# Reading a Paratope Against an ATP-Cone Domain

An exposed phenylalanine on a helix is the standout feature of this site. Greasy and aromatic, it sits among charged neighbors, so a binder has to satisfy both characters at once. The target is an ATP-cone domain-containing protein, from a family of small domains best known for binding regulatory nucleotides. The binder is an antibody Fv, and each mutant below is built on the best design so far.

Structures and outcomes alike are computed, not measured: each effect comes from comparing how a structure prediction model rates the interfaces. Whether any of these designs really binds is unknown.

Target sequence: MTLVVKRKGRKEAFDEKKLYASIFAACQECGLENEKSEHISEKIVHELNAHLKDRHEVNSTEIFGFVIEKLARLNEAVAFMYETHRDLVRS

Starting design, heavy then light variable domain: VH: EVQLLESGGGLVQPGGSLRLSCAASGFTLSDYATAWVRQAPGKGLEWVSLLGRFYRFAYYADSVKGRFTISRDNSKNTLFLQMNRLRVEDTAVYFCVRQDIDGGLGFALWGRGTLVTVSS VL: DIQMTQSPSTLSASVGDRVTMTCRASQTIIRGVAWYQQKPGKAPKLLIYQADNLNSGIPSRFSGSGSGTEFTLTISSLQPDDVATYYCQQFQFRMTFGLGTKVEIK

This is the structural model for those sequences.
């Protein structure tokens, strides 16, 4: 189980459902339809899980950077929303 | 008291460089998205650059991309705007602004601005 | 990019008049726009956020409405202190301001 190291050093278990929900919310706030929102969320969570394979710990900033970079390639508006709207992202 | 204070403005020739600072007090800059917004004399507001709270991504208006760099020094709680290859049309008052905590609320915290004049 | 079109560019009215100005976005702004008041030589002041929420400390004569691509700012009874330029702003993608509506007392 991968531990997420928060910006102030606190550690918690990686929660992919929480991540999925945050990406999905950002998609919805940009007006994407449910099907596309699900596709983007599933794709990024899948790619992140592969990126984290065999990792014991990861900084939360690395996770958010990975997500934002992937979002920017899929939909720049969603990436911007994800980065700038604190109420959508639980970190 | 929660404040933003800009400094570093002044007179500079076209092609020159200038670095603006925005000192934050009463809150931690890295918890917020922060931006530079400028206003040419007698004109409207124009967004220049934004630094996302996750530190990794900066956004720029097309008119300044490649010439300006936004950055943050967390140890000094200070936002910067490095301006290179300045042009006359960059003449403006530059405001430092902070996004509100609750996202999507707009920008309630503004500095007083610092004047940049680009003139030969 | 999301473009913001404000109208009118200048609005003259008498004290006590109800005044309304509009802001049109080039695409849907899901969470709505913010409205700012700016007086000469001062930083802008946030009036309204998310289309229709009054910011703390702003007089109740200010109100916002609208959704999608069209938004309005209304001053129910114009006061001398309301002489200013008003800007709408989106923050859905990057940060775009309208060109402003200048409000004057005639």
């Amino acid at each position: 189980m991968t531990l997420v190291v928060k910006r102030k050093g606190r550690k918690e278990a990686f929660d992919e459902k929480k991540l999925y929900a945050s990406i999905f919310a950002a998609c919805q706030e940009c007006g994407l339809e449910n099907e596309k929102s699900e596709h983007i969320s599933e794709k990024i969570v899948h790619e992140l899980n592969a990126h984290l394979k065999d990792r014991h710990e990861v900084n939360s900033t690395e996770i958010f950077g990975f997500v934002i970079e992937k979002l920017a390639r899929l939909n720049e508006a969603v990436a911007f929303m994800y980065e700038t709207h604190r109420d959508l992202v639980r970190s | 008291e929660v404040q933003l204070l800009e400094s570093g403005g002044g007179l500079v020739q076209p092609g020159g460089s200038l670095r603006l600072s925005c000192a934050a007090s009463g809150f931690t800059l890295s918890d917020y998205a922060t931006a530079w917004v400028r206003q040419a004399p007698g004109k409207g507001l124009e967004w220049v650059s934004l630094l996302g709270r996750f530190y990794r991504f900066a956004y720029y208006a097309d008119s300044v991309k490649g010439r300006f760099t936004i950055s943050r020094d967390n140890s000094k709680n200070t936002l910067f705007l490095q301006m290179n290859r300045l042009r006359v049309e960059d003449t403006a008052v530059y405001f430092c602004v902070r996004q509100d905590i609750d996202g999507g609320l707009g920008f309630a915290l503004w500095g007083r601005g610092t004047l940049v004049t680009v003139s030969s | 990019d999301i473009q913001m079109t404000q109208s009118p560019s200048t609005l003259s009215a008498s004290v006590g008049d109800r005044v309304t100005m509009t802001c049109r976005a080039s695409q849907t702004i899901i969470r709505g726009v913010a409205w700012y008041q700016q007086k000469p030589g001062k930083a802008p002041k946030l009036l309204i956020y998310q289309a229709d929420n009054l910011n703390s400390g702003i007089p109740s004569r200010f109100s916002g409405s609208g959704s999608g691509t069209e938004f309005t700012l209304t001053i129910s009874s114009l006061q001398p202190d309301d002489v200013a330029t008003y800007y709408c702003q989106q923050f859905q993608f990057r940060m775009t301001f309208g060109l402003g509506t200048k409000v004057e007392i005639k």

Numbering is sequential along each chain. H: and L: mark the binder's heavy and light chains; residues without a prefix belong to the target.

The phenylalanine is Phe80. In the starting model, H:Leu50, H:Tyr59, L:Phe91 and L:Phe93 all pack against it. Around this core, H:Asp31 pairs with Arg7, L:Arg31 pairs with Glu29 and Asp87, and H:Phe54 and H:Phe57 cover Phe64 and Ile68.

## Mutant 1: H:R53V, H:F54R and L:R31N

Predicted annotation for H:R53V, H:F54R and L:R31N together: affinity-reducing. The best design so far stays as it is.

H:Arg53, in CDR-H2, starts close to Arg7 and Arg86, an awkward meeting of positive charges, while its neighbor H:Phe54 packs on Phe64. L:Arg31, in CDR-L1, forms salt bridges with Glu29 and Asp87. The model does not place the three new side chains reliably, so their contacts cannot be read. Asparagine carries no charge, so losing the light-chain salt bridges may be part of the cost, but the three edits cannot be separated.

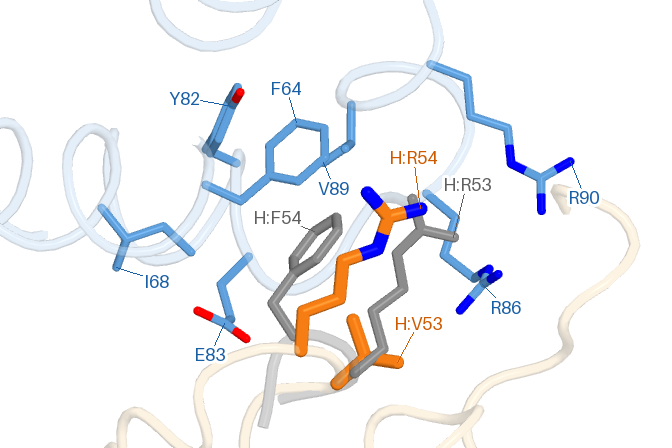
H:F54R and H:R53V near Phe64, Glu83 and Arg86, with the old side chains in gray, the new ones in orange and the target's residues in blue. Only one of the repeated predictions is pictured each time, with dashes for its possible hydrogen bonds; a bond that most other predictions lack is treated as absent in the text.

## Mutant 2: H:F57S

Per the model, H:F57S probably does not alter affinity for the target. The edit is not carried forward.

H:Phe57, in CDR-H2, lies over Ile68 and Glu69. Serine is too small to cover that surface, but it makes a hydrogen bond to Glu83 instead. A polar contact seems to compensate for the lost hydrophobic one, which suggests this position is not critical in the starting design.

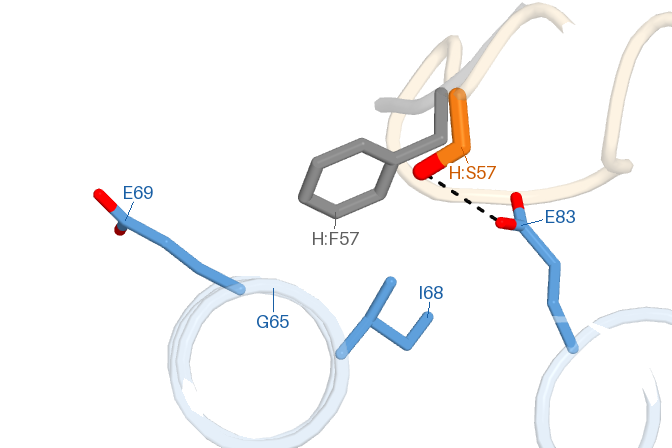
H:F57S, with target residues Ile68, Glu69 and Glu83.

## Mutant 3: H:Y59R, H:Q99N and L:F91Y

Together, H:Y59R, H:Q99N and L:F91Y are predicted to weaken binding to the target by a large margin. The best design so far is unchanged.

All three edits fall near the center of the interface. H:Tyr59 packs on Phe80, the side chain of H:Gln99 in CDR-H3 hydrogen-bonds to the backbone of Thr84, and L:Phe91 in CDR-L3 touches Phe80, Thr84 and His85. None of the replacements is placed with confidence. Trading an aromatic ring for a charged arginine beside Phe80 is a plausible source of trouble, though the mutant cannot show how much each edit contributes.

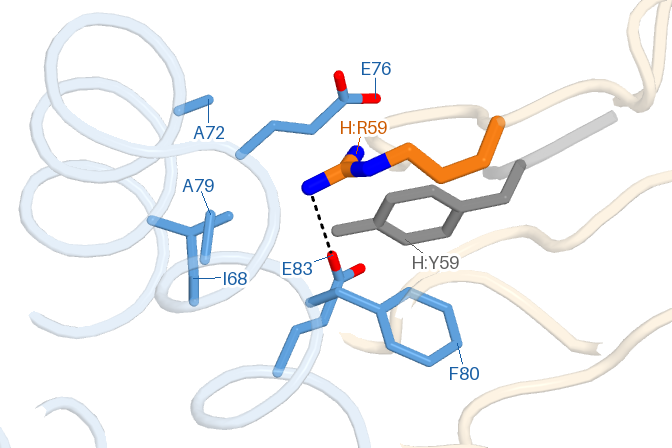
H:Y59R, with target residues Phe80, Glu83 and Ala79.

## Mutant 4: L:G32N

L:G32N: a worse binder, by the model's prediction. The glycine stays.

L:Gly32, in CDR-L1, has no steady contact with the target. Asparagine gains one, a hydrogen bond to His85, and H:Tyr59 now packs on Glu83. Next door, however, L:Arg31 loses its salt bridges with both Glu29 and Asp87. One new hydrogen bond probably does not repay two lost charge pairs.

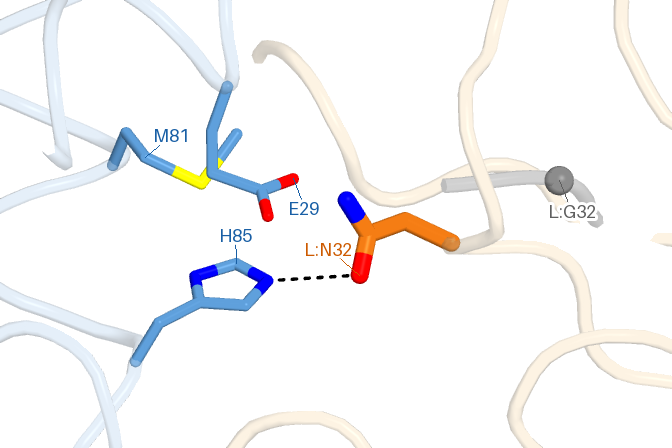
L:G32N, with target residues Glu29, Met81 and His85.

## Mutant 5: L:Q92H

Annotation for L:Q92H, as predicted: affinity-neutral. The best design so far keeps its glutamine.

L:Gln92, in CDR-L3, packs on Met81, and histidine does the same. Both side chains are polar and of middling size, so it is reasonable that one can stand in for the other here.

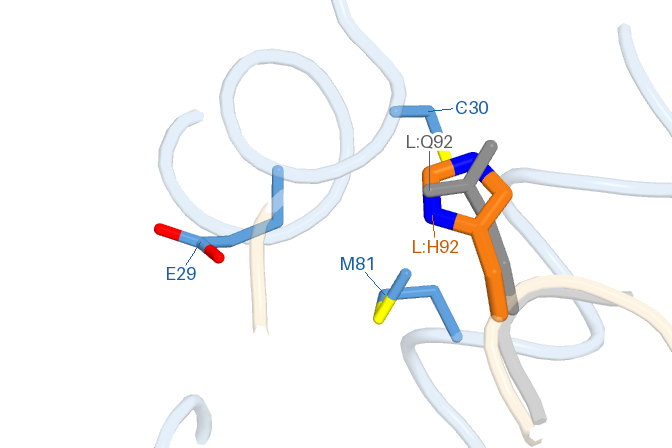
L:Q92H, with target residues Glu29, Cys30 and Met81.

## Mutant 6: H:Y55F, H:Y59L and H:I101L

Per the model, H:Y55F, H:Y59L and H:I101L together probably lower affinity for the target. None is kept.

At this stage H:Tyr55 makes no steady contact with the target, and H:Ile101 in CDR-H3 only grazes Arg86. H:Tyr59 has the clearest role, packing on Phe80. The new side chains have no dependable placement in the model. Leucine lacks the aromatic ring that tyrosine offers Phe80, which may matter, but the blame cannot be assigned to one edit.

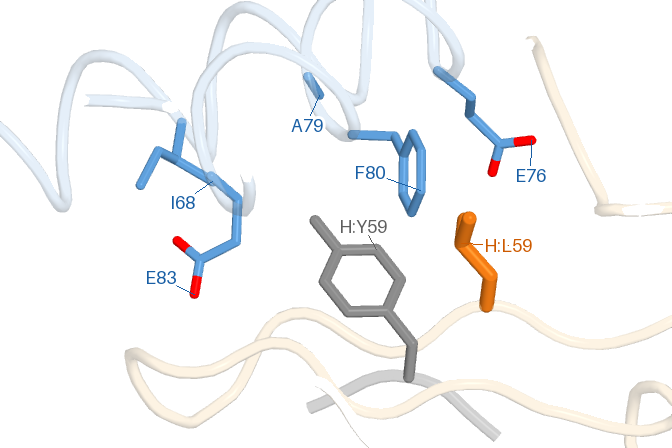
H:Y59L, with target residues Ala79, Phe80 and Glu83.

## Mutant 7: H:R53E, H:F54M and L:R94V

The combination of H:R53E, H:F54M and L:R94V is predicted to leave binding to the target essentially unchanged. The best design so far stands.

The contacts look favorable. H:Glu53 replaces a clash of like charges with a salt bridge to Arg86. H:Met54 keeps the packing on Phe64 and adds Thr61. L:Val94, in CDR-L3, packs on Phe80, which L:Arg94 only skims. These contacts do not explain why no gain is predicted, and one edit may be masking another.

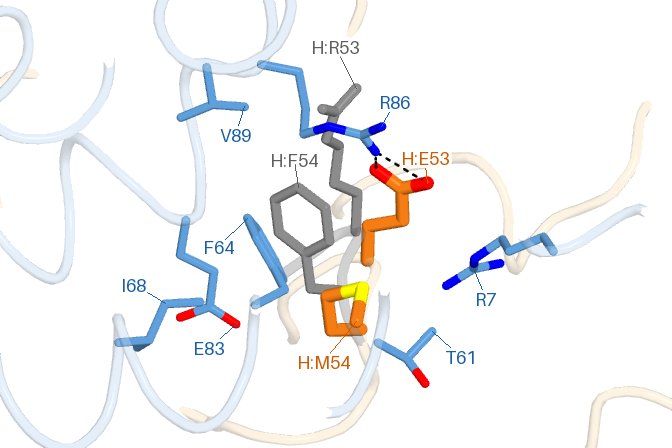
H:R53E and H:F54M, with target residues Arg7, Thr61, Phe64 and Arg86.

## Mutant 8: H:F57L

H:F57L: no predicted change in binding. Phenylalanine stays in the best design so far.

H:Leu57 still packs on Ile68 but gives up Glu69, while nearby H:Phe54 picks up a contact with Arg7. Leucine is also hydrophobic, so it probably preserves the more important half of the original contact. Like the serine edit, this points to a tolerant position in the starting design.

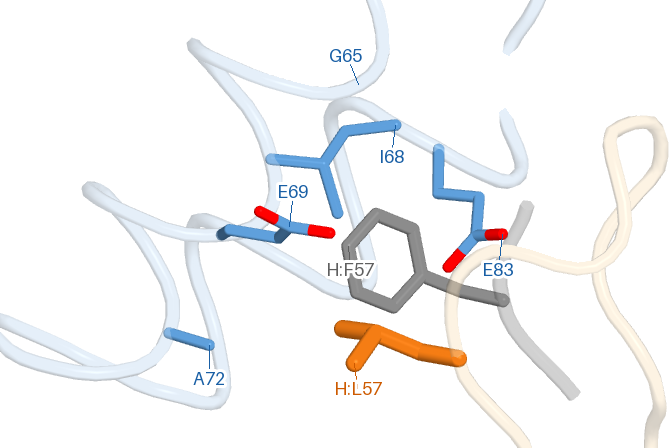
H:F57L, with target residues Ile68, Glu69 and Glu83.

## Mutant 9: H:F54R, H:R56G and L:Q92H

Predicted annotation for H:F54R, H:R56G and L:Q92H together: affinity-enhancing. All three edits are carried forward in the new best design so far.

H:Arg54 still packs on Phe64, and L:His92 still packs on Met81. H:Arg56 gives up its packing on Gly65, and the glycine that replaces it makes a backbone hydrogen bond to Glu83. The whole pose shifts. H:Tyr55, idle until now, packs on Phe64 and Ile68 and hydrogen-bonds to Glu69. H:Arg53 moves away from Arg7 and Arg86, although L:Arg31 loses its salt bridge with Asp87.

The newly engaged tyrosine, which offers both a ring and a hydroxyl, is a likely contributor. L:Q92H is neutral alone in the starting design, but nothing here separates the two heavy-chain edits.

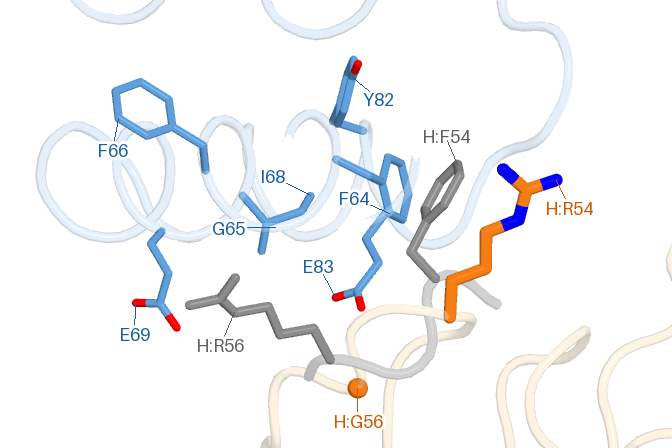
H:F54R and H:R56G, with target residues Phe64, Gly65, Glu69 and Glu83.

## Mutant 10: L:M95I

Per the model, L:M95I probably boosts affinity for the target. Isoleucine joins the best design so far.

L:Met95, in CDR-L3, has no steady contact with the target, whereas L:Ile95 packs on Phe80. One more hydrophobic contact with that ring is the simplest explanation for the gain. It comes despite some less welcome changes: H:Arg53 again sits close to Arg86, H:Arg54 moves from Phe64 to Arg7, and the backbone hydrogen bonds from H:Gly56 and H:Phe57 to Glu83 disappear.

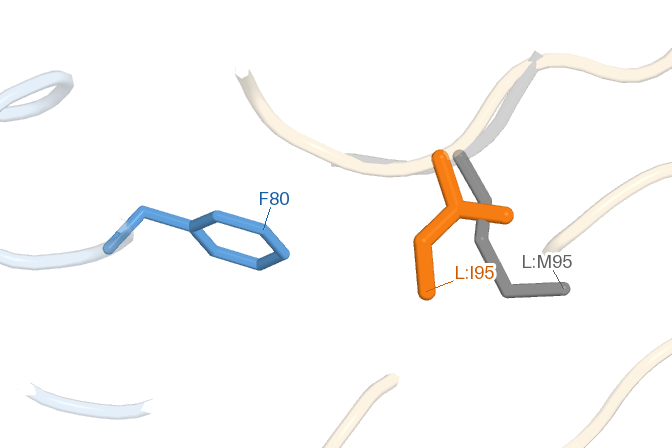
L:M95I, with target residue Phe80.

## Mutant 11: H:G52A

H:G52A is predicted to weaken binding to the target severely. The glycine is retained.

H:Gly52, in CDR-H2, comes only lightly against Glu83. Alanine packs on it more fully, but the pose shifts. H:Phe57 loses Glu69, H:Gln99 loses its hydrogen bond to the backbone of Thr84, and L:Arg31 loses its salt bridge with Asp87. Even one extra methyl group appears to be too much bulk here.

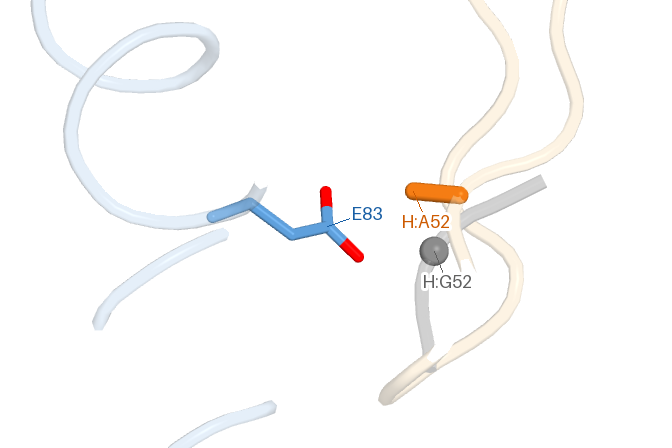
H:G52A, with target residue Glu83.

## Mutant 12: L:F91Y

L:F91Y: a worse binder, according to the prediction. Phenylalanine stays.

This edit now appears alone. L:Phe91 packs on Phe80 and Thr84, while L:Tyr91 has only slight contact with Phe80 and Met81. The pose shifts, and H:Tyr55 loses its hydrogen bond to Glu69. H:Arg54 returns to Phe64 and leaves Arg7, but that does not rescue the prediction. The added hydroxyl probably makes the side chain too polar for this greasy spot.

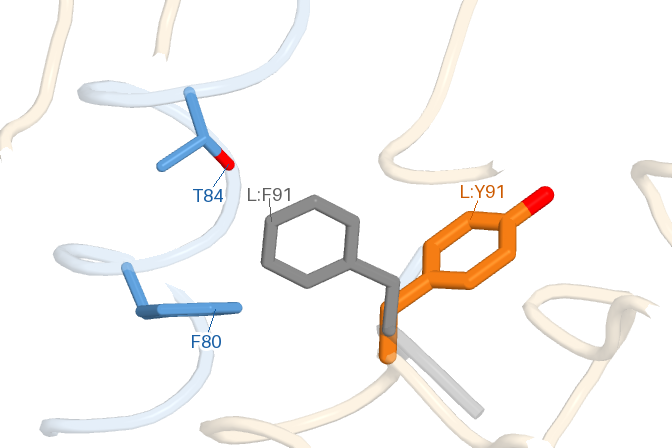
L:F91Y, with target residues Phe80 and Thr84.

## Mutant 13: H:G52H

Annotation for H:G52H, as predicted: strongly affinity-reducing. The best design so far keeps H:Gly52.

Histidine is far larger than glycine, and the model finds no trustworthy position for it. With no readable contacts, size is the most plausible explanation, and it agrees with the result for alanine at the same position.

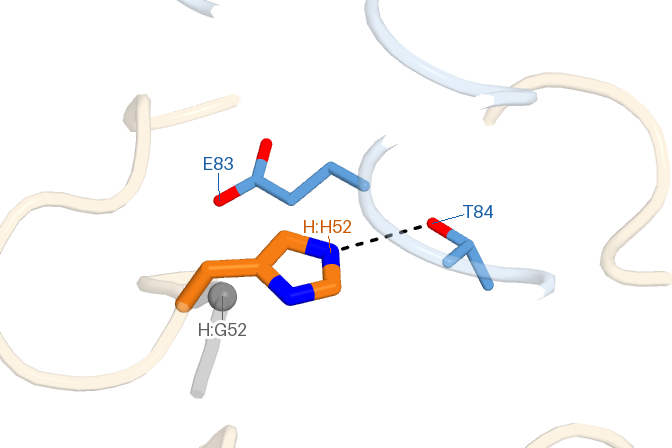
H:G52H, with target residues Glu83 and Thr84.

## Mutant 14: H:Y55W

Per the model, H:Y55W probably lowers affinity for the target by a wide margin. Tyrosine remains.

In the best design so far, H:Tyr55 reaches Thr61, Phe64, Gly65, Ile68 and Glu69, and hydrogen-bonds to Glu69. H:Trp55 keeps only Thr61 and Gly65. New contacts elsewhere, including a hydrogen bond from the H:Tyr59 side chain to the backbone of Ala79, do not make up for this. Tryptophan is aromatic too, but it is bulkier and lacks the hydroxyl, so it probably fits this spot less well.

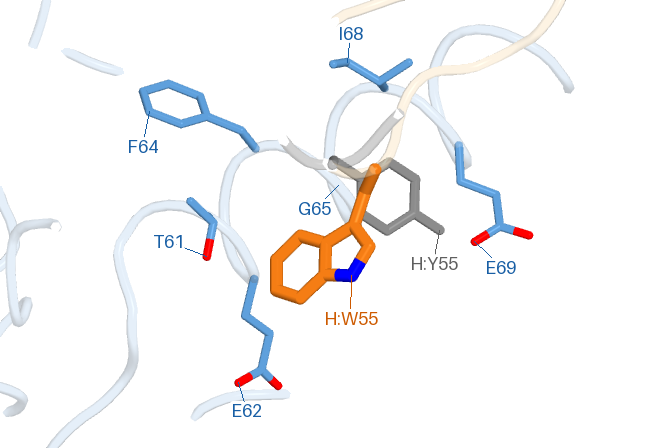
H:Y55W, with target residues Thr61, Phe64, Ile68 and Glu69.

## Mutant 15: H:F57S, L:N53T and L:R94F

Together, H:F57S, L:N53T and L:R94F are predicted to weaken binding to the target greatly. None is adopted.

H:Phe57 now packs on Ile68, Glu69 and Ala72, and H:Ser57 scarcely meets Ile68 and Glu83. L:Arg94 has a salt bridge with Glu76, which L:Phe94 swaps for packing on Glu76, Ala77 and Phe80. L:Asn53, in CDR-L2, has no steady contact before or after the edit. H:Tyr55 also loses Phe64, Ile68 and its hydrogen bond to Glu69. Serine's small size may cost more in this pose than in the starting one, but the grouping leaves that open.

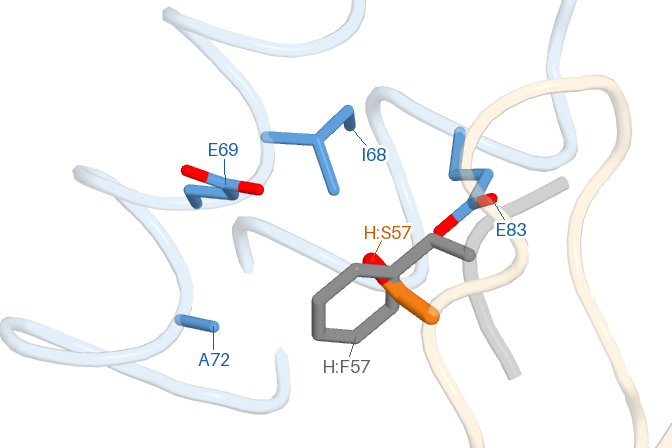
H:F57S, with target residues Ile68, Glu69, Ala72 and Glu83.

## Mutant 16: H:R53E

H:R53E: a far worse binder, the model predicts. Arginine stays in the best design so far.

H:Arg53 packs on Arg86 despite the like charge, and its backbone hydrogen-bonds to Glu83. H:Glu53 instead forms a salt bridge with Arg7 and packs on Phe64. That looks like an improvement, so the contacts at this position do not explain the drop. Nearby, H:Arg54 leaves Arg7 and H:Tyr55 loses Phe64, which may be part of the cost.

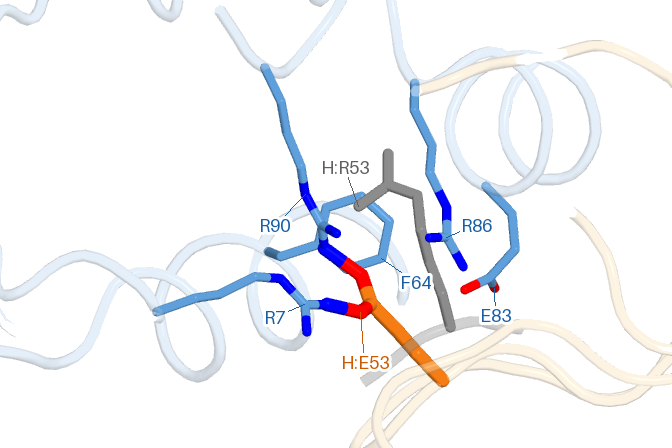
H:R53E, with target residues Arg7, Phe64, Glu83 and Arg86.

## Mutant 17: H:T34M, H:R53V and L:F93I

Predicted annotation for H:T34M, H:R53V and L:F93I together: strongly affinity-reducing. The best design so far is not updated.

H:Thr34, in CDR-H1, has no steady contact, and neither does methionine. H:Val53 keeps the backbone hydrogen bond to Glu83 but loses the packing on Arg86. L:Phe93 packs on Glu76, Ala77 and Phe80, while L:Ile93 makes only weak contacts and misses Phe80. H:Tyr55 also loses Glu69. Isoleucine is smaller and not aromatic, so it may leave the Phe80 surface poorly covered, but no single edit can be held responsible.

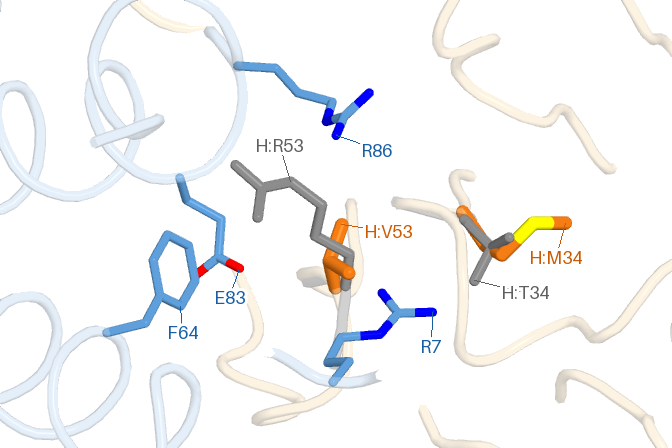
H:R53V and H:T34M, with target residues Arg7, Phe64, Glu83 and Arg86.

## Mutant 18: H:Y59F

Per the model, H:Y59F probably lowers affinity for the target, and the drop is large. Tyrosine is kept.

The edit removes one hydroxyl group. H:Phe59 still packs on Phe80 and Glu83 and even adds Ala79, but the hydrogen bond to Glu83 is gone. H:Tyr55 loses its hydrogen bond to Glu69 as well, while H:Arg54 moves from Arg7 to Tyr82 and Glu83. Since the packing survives, the lost polar contacts are the likelier cause.

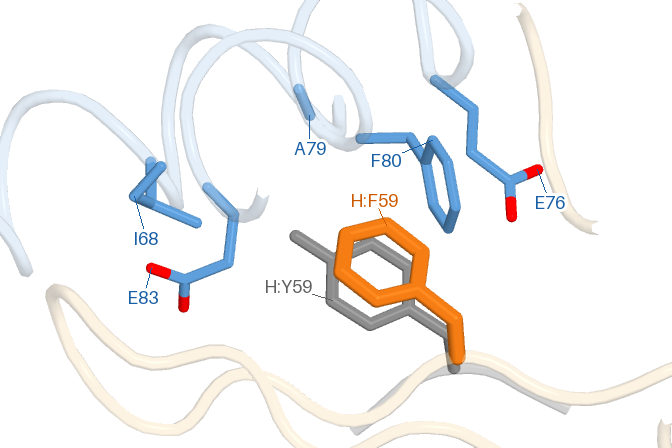
H:Y59F, with target residues Ala79, Phe80 and Glu83.

## The overall best design

The overall best is the design from mutant 10, which carries H:F54R, H:R56G, L:Q92H and L:M95I. It is predicted to bind far better than the start, with moderate confidence in its modeled interface.

Final design, heavy then light variable domain: VH: EVQLLESGGGLVQPGGSLRLSCAASGFTLSDYATAWVRQAPGKGLEWVSLLGRRYGFAYYADSVKGRFTISRDNSKNTLFLQMNRLRVEDTAVYFCVRQDIDGGLGFALWGRGTLVTVSS VL: DIQMTQSPSTLSASVGDRVTMTCRASQTIIRGVAWYQQKPGKAPKLLIYQADNLNSGIPSRFSGSGSGTEFTLTISSLQPDDVATYYCQQFHFRITFGLGTKVEIK

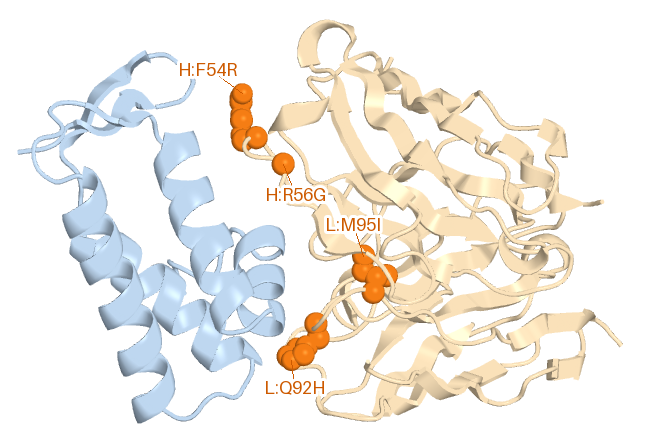
The whole final complex, with the target in pale blue, the binder in pale orange and the side chains that differ from the start as orange spheres.

## What this target wants from a binder

The predictions favor a hydrophobic, largely aromatic cover for Phe80. L:91 wants phenylalanine rather than tyrosine, and L:95 favors isoleucine over methionine. L:Phe93 appears to belong to the same cover, though it is tested only in a group.

Beside that core, the predictions favor tyrosines that combine a ring with a hydroxyl. In the final pose, H:Tyr59 pairs packing on Phe80 with a hydrogen bond to Glu83, and H:Tyr55 does likewise with Phe64, Ile68 and Glu69. Removing the hydroxyl at H:59, or putting tryptophan at H:55, is predicted to be costly.

H:52 calls for glycine, since both larger side chains tried there fare far worse. Around the rim, positive charge at L:31 suits Glu29 and Asp87, and keeping those salt bridges looks worthwhile. H:Asp31 does the reverse job against Arg7, though it is never varied.

Other positions call for more caution. H:53 favors arginine in the final pose, yet glutamate is tolerated there in a neutral group on the starting design. H:57 accepts serine or leucine at the start, but its tolerance in the final pose is unclear. Arginine at H:54 and glycine at H:56 arrive together, so their separate value is unknown.

What to avoid, then, is bulk at H:52, extra polarity at L:91, and edits that disturb H:Tyr55 or L:Arg31 from a distance. A new contact is not enough by itself: several mutants gain one and are still predicted to bind worse.